# Tuning a nanobody against a YncE family protein

The target is a YncE family protein from Bacillus sp. SM2101: MEILFIQSIFTPDGKLAYITNNVDGTVTVIDVNTHIVIVTIQIGSSPNIVAFTPDGKLAYVTNMGLVGQLDNTVSVIDVKTHSVIATIQVGSGPNVVAFTPDGKYAYVMNMGEFGQLDNSVSIIDVKIYSVIANVQVGDGPFVIALHLTENSPM

The starting nanobody, numbered sequentially along its chain, is: QVQLQESGGGLVQAGGSLRLSCAASGTFIWIYAMGWYRQAPGKEREFVAAIYFNGRIDYADSVKGRFTISRDNAKNTVYLQMNSLKPEDTAVYYCAVQAYNFLRGRVEMYWGQGTQVTVSS

Here is the predicted structure of the unmutated complex.
């Protein structure tokens, strides 16, 4: 059983694809209509999951920290300029990112380090690029609703 | 539920090699990371190595350069190649899987039964 946490790699308008390469520390941007590489963006970390704001202007890329180093991050990329405009510290093992429909908040699911579970969500204010809350999630479907769609948040 | 099938332990002389394997199976889970802990007699269980779904690998300092972790995603199987073994590597090695459980809605840790590794001087 594989993969229920994969985010769309495509911008909301379907014109670009963002491909993470965690070994190289890069994100490759591909034009969907031509199938050519437009740019390769240097992240300088271990990029993992990409999510786009509803308006398609920003990409949020989760980065997993290295063993013995502080903190896992989210890189914020300006889709128009292809540049990293912010790097935000989040919880351990960041994976799935979901935006509120109005694009004001990003919810980042923190999976933890191996053997050190972290069942929390970091809530980012998109306007200021800052975590404004960390919420412990317990038993329940909250994480499933964020990963699958917005059809029934509980 | 999640089941872990471990193999590969045994007795070896110092400087030798062993390969551990652990196959994970289960429904309604998404495997985030797999790896090993070990527990020597009279000691606390300690981290050895982990491999994450995205290919990130972590090692304990005491095994770096001697142990190599790898994963076969198609089989949900993790391997630990242990080279240049020392008497202080003697322990019970526990396979562990960290996975999201869709029925309980949370990340959980699942443990194998343990495999004895004995390194003689």
């Amino acid at each position: 059983m594989e993969i229920l946490f994969i985010q769309s790699i495509f911008t909301p308008d379907g014109k670009l694809a963002y491909i993470t390469n965690n070994v190289d520390g890069t994100v490759t941007v591909i034009d969907v209509n031509t199938h050519i590489v437009i740019v390769t963006i240097q992240i300088g970390s271990s990029p993992n999951i990409v999510a786009f704001t509803p308006d398609g202007k920003l990409a949020y890329v989760t980065n997993m920290g290295l063993v013995g180093q502080l903190d896992n991050t989210v890189s914020v990329i300006d889709v128009k300029t292809h540049s990293v405009i912010a790097t935000i510290q989040v919880g351990s093992g960041p994976n799935v990112v979901a935006f509120t429909p109005d694009g004001k908040y990003a919810y980042v699911m923190n999976m933890g380090e191996f053997g050190q579970l972290d069942n929390s969500v970091s809530i980012i204010d998109v306007k200021i690029y800052s975590v404004i809350a960390n919420v412990q999630v317990g038993d329940g479907p909250f994480v499933i609703a964020l990963h699958l769609t917005e059809n029934s948040p509980m | 539920q999640v089941q872990l099938q471990e193999s590969g332990g045994g007795l070896v002389q110092a400087g030798g090699s062993l390969r551990l394997s652990c196959a994970a199976s289960g429904t309604f889970i998404w495997i985030y990371a797999m790896g090993w802990y070990r527990q020597a007699p009279g000691k606390e269980r300690e981290f050895v190595a982990a491999i994450y779904f995205n290919g990130r690998i972590d090692y304990a300092d005491s095994v770096k350069g001697r142990f190599t972790i790898s994963r076969d995603n198609a089989k949900n199987t993790v391997y630990l190649q242990m080279n240049s073994l020392k008497p202080e590597d003697t322990a019970v090695y526990y396979c562990a899987v960290q996975a999201y459980n869709f029925l309980r809605g949370r990340v959980e840790m699942y443990w194998g039964q343990g495999t004895q590794v004995t390194v003689s001087s």

All structures and changes in binding here are computed, not measured.

## A33V + F53N

I'm tempted to drop A33V + F53N. Would that mean missing a better predicted binder?

Yes: predicted binding improves, and this variant becomes the baseline. In CDR1, Val33 rests against target Phe114, as alanine did. In CDR2, Phe53 leaned on target Asn48, whereas Asn53 only grazes target Asn48 and Asn95. A polar residue may suit those amides better, but neither swap is tested alone.

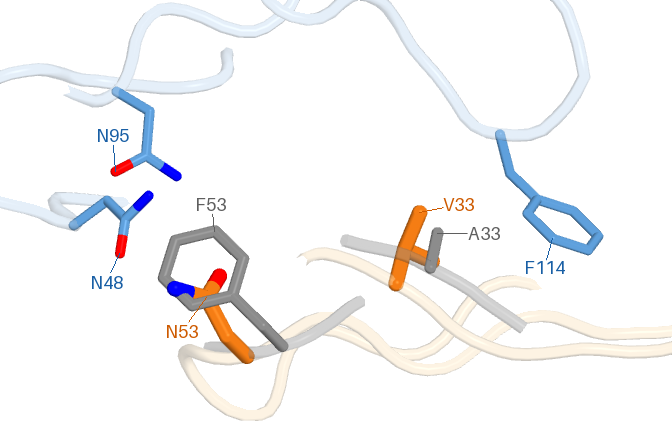
F53N and A33V near target Asn48, Asn95 and Phe114, with old side chains gray, new ones orange and the target blue. Each close-up shows one of several predicted models, with close polar atoms joined by dashes; only those that persist from model to model count as bonds in the text.

## Y52D + Y100R

Claim: Y52D + Y100R is predicted to beat the baseline. Agree or disagree?

Disagree; it fares far worse, with no reliable pose. Binder Tyr52 touched target Met64 and hydrogen-bonded to the Phe114 backbone, while Tyr100 in CDR3 covered target Met109 and Met111. Charges probably suit these greasy surfaces poorly.

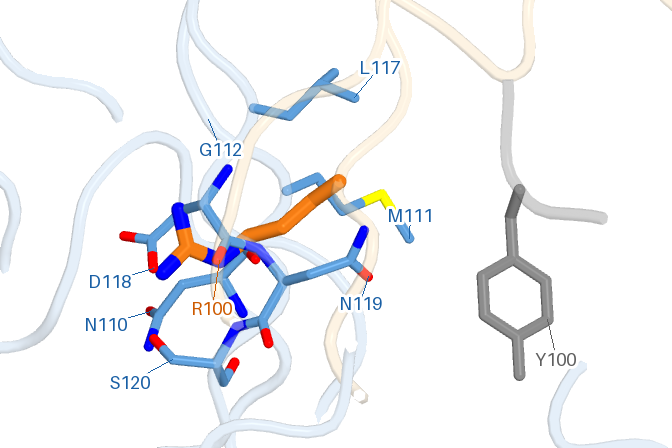
Y100R, laid onto the earlier pose, near target Met111, Leu117 and Asn119.

## Y52P

Does Y52P weaken or strengthen the predicted association?

It weakens it greatly, leaving no trustworthy pose. Proline cannot supply tyrosine's hydrogen bond to the target Phe114 backbone, and it may also distort CDR2.

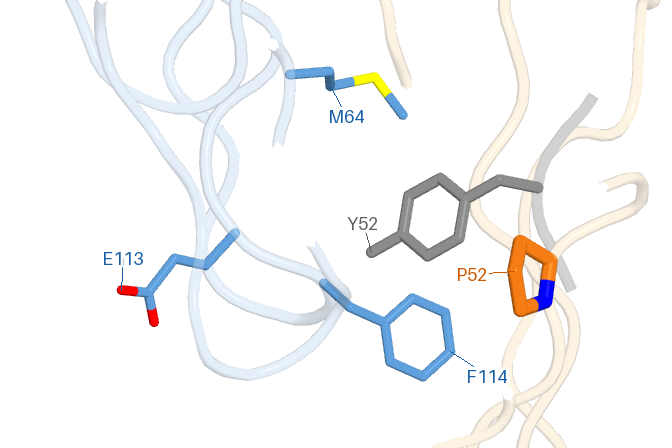
Y52P near target Met64, Glu113 and Phe114.

## Y32N + Q98K + V107P

Would skipping Y32N + Q98K + V107P mean missing a better predicted binder?

No; predicted binding falls steeply and the pose is uncertain. Binder Tyr32 and Val107 both touched target Met111, and Gln98 hydrogen-bonded to the backbone of target Glu113 and Gly115. Val107 also made a backbone hydrogen bond to target Asn119, which proline, lacking an NH, might disturb.

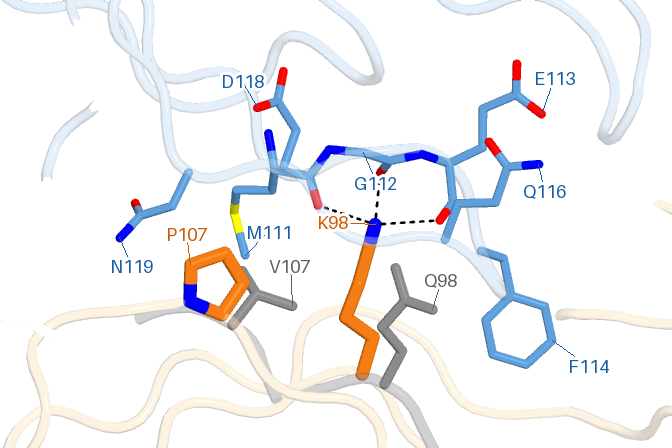
Q98K and V107P near target Met111, Glu113, Phe114 and Asn119.

## Y32R

Claim: Y32R improves predicted binding. Agree or disagree?

Disagree; it is far worse. Arg32 keeps tyrosine's contact with target Met111 and adds Met64 and a hydrogen bond to the Gly112 backbone. However, binder Asn54 loses target Asn48, and Gln98 loses its bond to Gly115. A long, charged chain may fit badly between methionines.

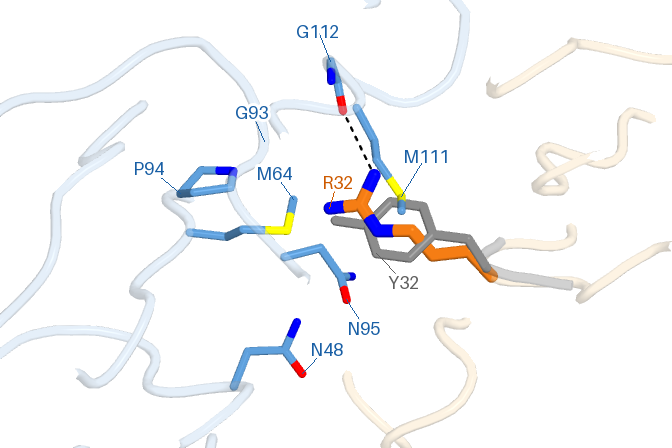
Y32R near target Met64, Met111 and Gly112.

## Y32L

Does Y32L loosen or tighten the modelled association?

It loosens it. Leu32 still meets target Met111, but binder Trp30 and Tyr100 lose that residue, and contacts gained elsewhere do not compensate. Greasiness alone seems insufficient at position 32.

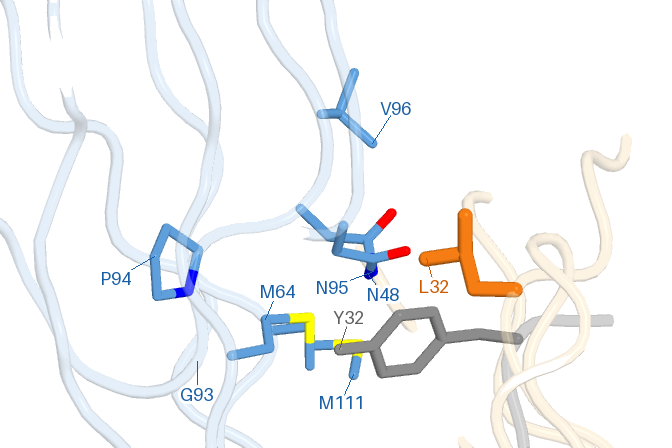
Y32L near target Met64, Asn95 and Met111.

## Y32N

Suppose I leave out Y32N. Do I miss a better predicted binder?

No; predicted binding declines. Asn32 keeps target Met111 and adds a hydrogen bond to Asn95, but binder Arg56 loses its bond to the target Met64 backbone. A small amide apparently cannot replace the ring.

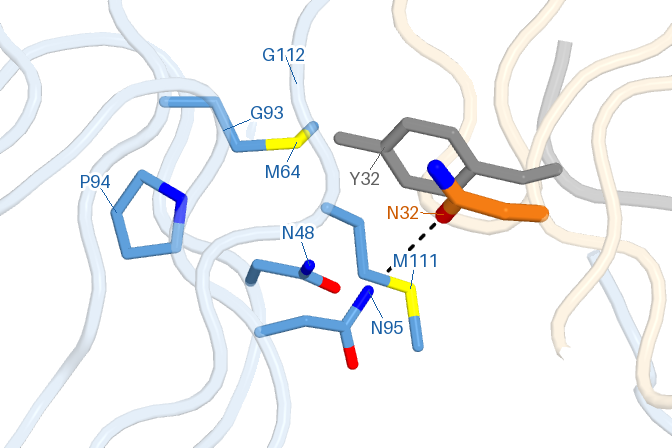
Y32N near target Asn95 and Met111.

## G35V + V107T

Claim: G35V + V107T is a better predicted binder than the baseline. Agree or disagree?

Disagree; it is much worse and has no dependable pose. Binder Gly35 sat at the edge of target Phe114, where valine may crowd the ring. Threonine brings a hydroxyl to where Val107 lay against target Met111 and Asn119. Either swap could be responsible.

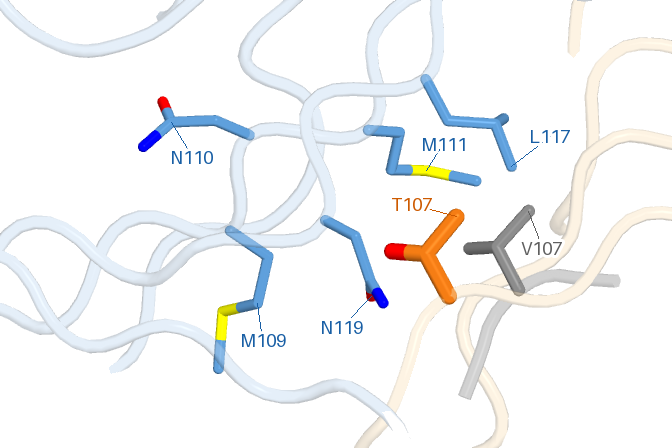
V107T near target Met111, Leu117 and Asn119.

## Y32H + G35N + Q98V

Does Y32H + G35N + Q98V weaken or strengthen the computed association?

It weakens it sharply, and no convincing pose emerges. Valine cannot make binder Gln98's side-chain hydrogen bonds to the target backbone, and Asn35 adds bulk near target Phe114. The effect of histidine, replacing tyrosine beside target Met111, cannot be separated out.

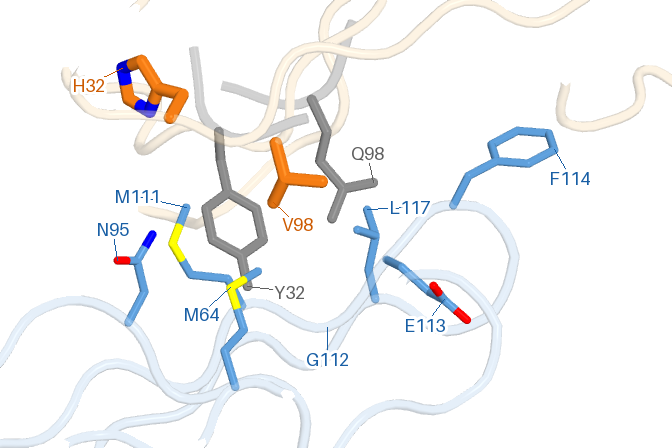
Q98V and Y32H near target Met111, Glu113 and Phe114.

## W30L + Y32H + V33A

If I drop W30L + Y32H + V33A, do I miss a better predicted binder?

Yes; predicted binding improves, making this the new baseline. Binder His32 retains target Met111, adds Gly93, and hydrogen-bonds to Asn95 and the Gly112 backbone. Leu30 touches target Met111 and Leu146, where tryptophan touched Asn95 and Met111. The restored Ala33 still meets target Phe114, and binder Asn53 gains a hydrogen bond to target Asn48. The credit belongs to the set.

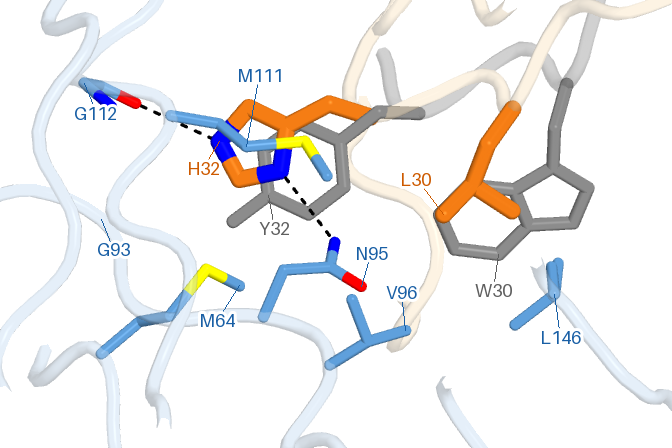
Y32H and W30L near target Asn95, Met111, Gly112 and Leu146.

## H32W + M34F + G105Y

Claim: H32W + M34F + G105Y binds better in the model. Agree or disagree?

Disagree; it is far worse. Trp32 covers more of the target but lacks histidine's hydrogen bond to Asn95. Binder Phe34, like methionine, hardly reaches target Phe114, and Tyr105 loses glycine's backbone bond to target Gly138. The added bulk may be displacing useful polar contacts.

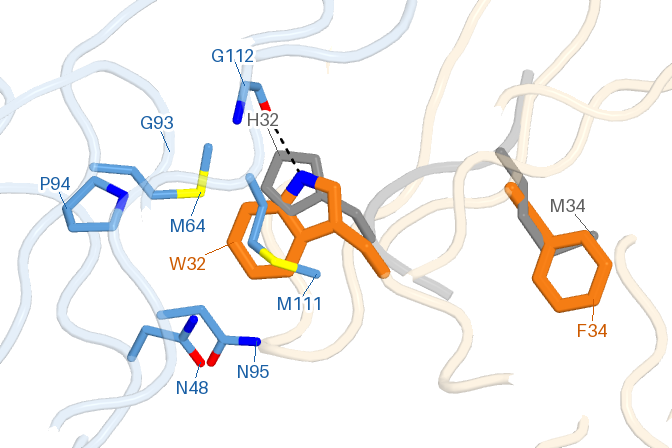
H32W and M34F, with target Met64, Asn95 and Met111.

## G55E

Does G55E weaken or strengthen the predicted association?

Neither, to any clear degree, so the baseline stays. In CDR2, glycine and glutamate alike only brush target Asn22, suggesting that position 55 is peripheral.

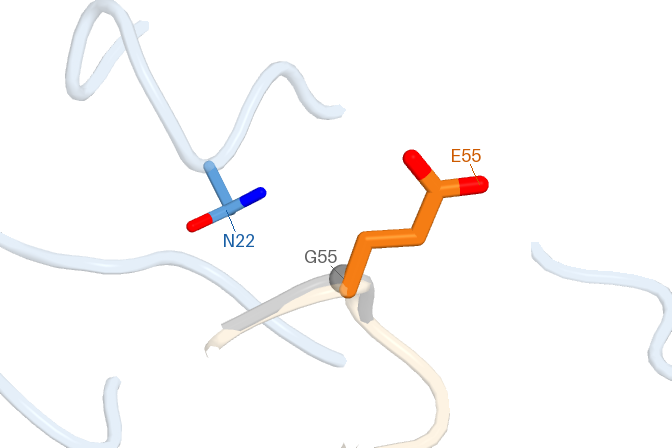
G55E near target Asn22.

## H32I + Q98M + V107P

I'm inclined to discard H32I + Q98M + V107P. Would I lose a better predicted binder?

No; predicted binding drops heavily and the pose moves. Binder Ile32 keeps only target Met111. Met98 lies along the target's Phe114 loop without glutamine's hydrogen bonds, and Pro107 loses valine's backbone bond to target Asn119. Packing seems a poor substitute for these polar links.

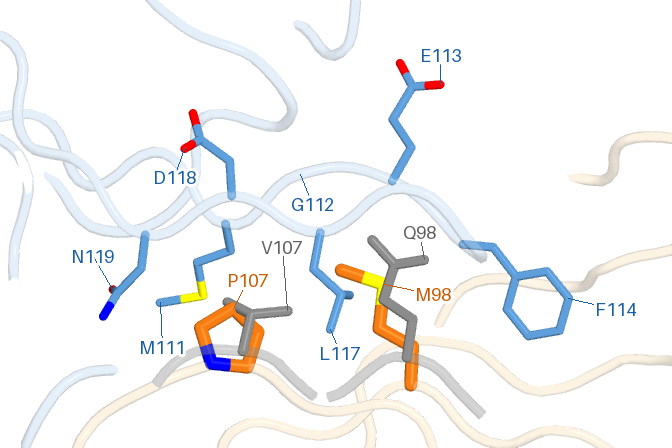
Q98M and V107P near target Met111, Phe114, Leu117 and Asn119.

## D58H

Claim: D58H outdoes the baseline in predicted binding. Agree or disagree?

Agree, and it becomes the baseline. Asp58 in CDR2 sat close to target Glu113, pairing two negative charges. Histidine keeps the contact with target Val67 and probably helps by removing that repulsion. Binder Arg56 now reaches Val67 too.

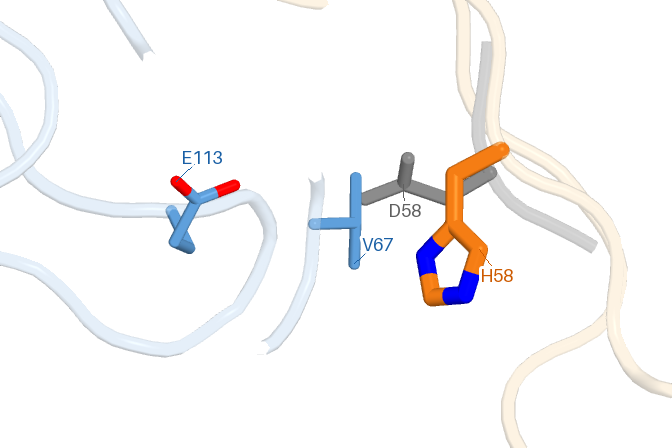
D58H near target Val67 and Glu113.

## L30H + R104Y

Does L30H + R104Y loosen or tighten the computed association?

It loosens it greatly. In the baseline, binder Leu30 lies against target Val96 and Met154; His30 instead touches Met111 and hydrogen-bonds to Asn95. Position 104 only skims target Gly138 with either residue. Lost hydrophobic contact is a plausible cause, though neither swap is isolated.

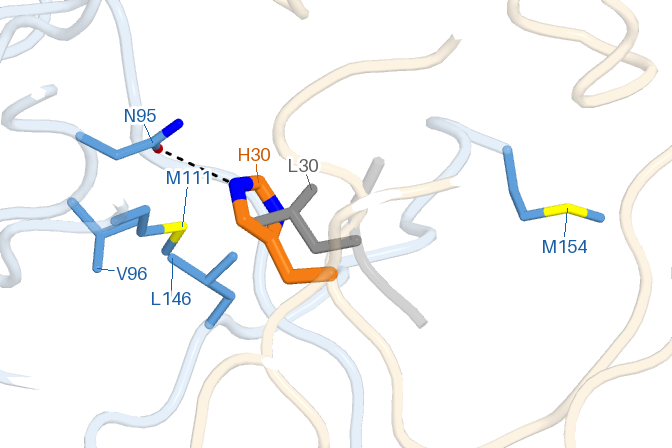
L30H near target Asn95, Val96, Met111 and Met154.

## H32I

Would passing over H32I mean missing a better predicted binder?

No; predicted binding is far weaker. Ile32 touches target Asn95 and Met111 but loses histidine's hydrogen bonds to Asn95 and Gly112, and binder Gln98's bonds rearrange. This single swap suggests that position 32 needs more than packing.

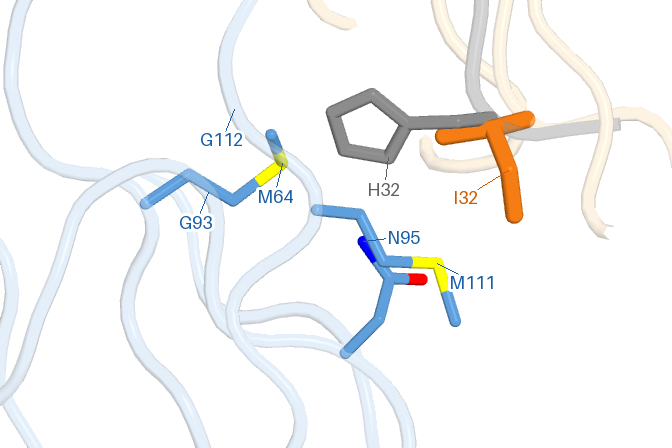
H32I near target Asn95, Met111 and Gly112.

## What this target wants

The best design carries W30L + Y32H + F53N + D58H and is predicted to bind far better than the start, with a confidently modelled interface: QVQLQESGGGLVQAGGSLRLSCAASGTFILIHAMGWYRQAPGKEREFVAAIYNNGRIHYADSVKGRFTISRDNAKNTVYLQMNSLKPEDTAVYYCAVQAYNFLRGRVEMYWGQGTQVTVSS

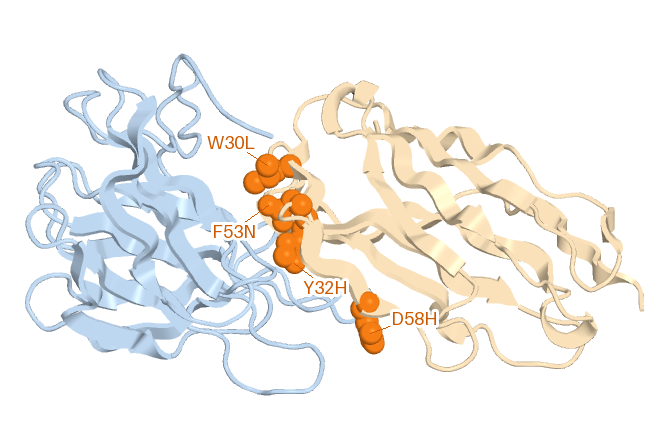
The final complex, with the target pale blue, the binder pale orange and side chains that differ from the start as orange spheres.

The predictions favor enclosing target Phe114 with binder Ala33, Tyr37, Phe47, Ala50, Tyr52, Ala96, Gln98 and Met109. Tyr52 and Gln98 also hydrogen-bond to that loop's backbone, and every variant replacing either fares far worse, although Gln98 is never changed alone.

Beside target Met111, binder position 32 appears to need a modest ring that can also hydrogen-bond, with histidine in the best design. Tyr100 and Val107 add hydrophobic cover there, while Leu30 meets target Val96 and Met154. In CDR2, the models favor Asn53 facing target Asn48 and Asn95, and Arg56 forming a salt bridge with target Glu113, with His58 rather than aspartate nearby.

They argue against arginine, asparagine or aliphatic residues at 32, and proline at 52. On the weaker evidence of combined swaps, they also disfavor enlarging Gly35 or Gly105, charge at 52 or 100, and proline at 107.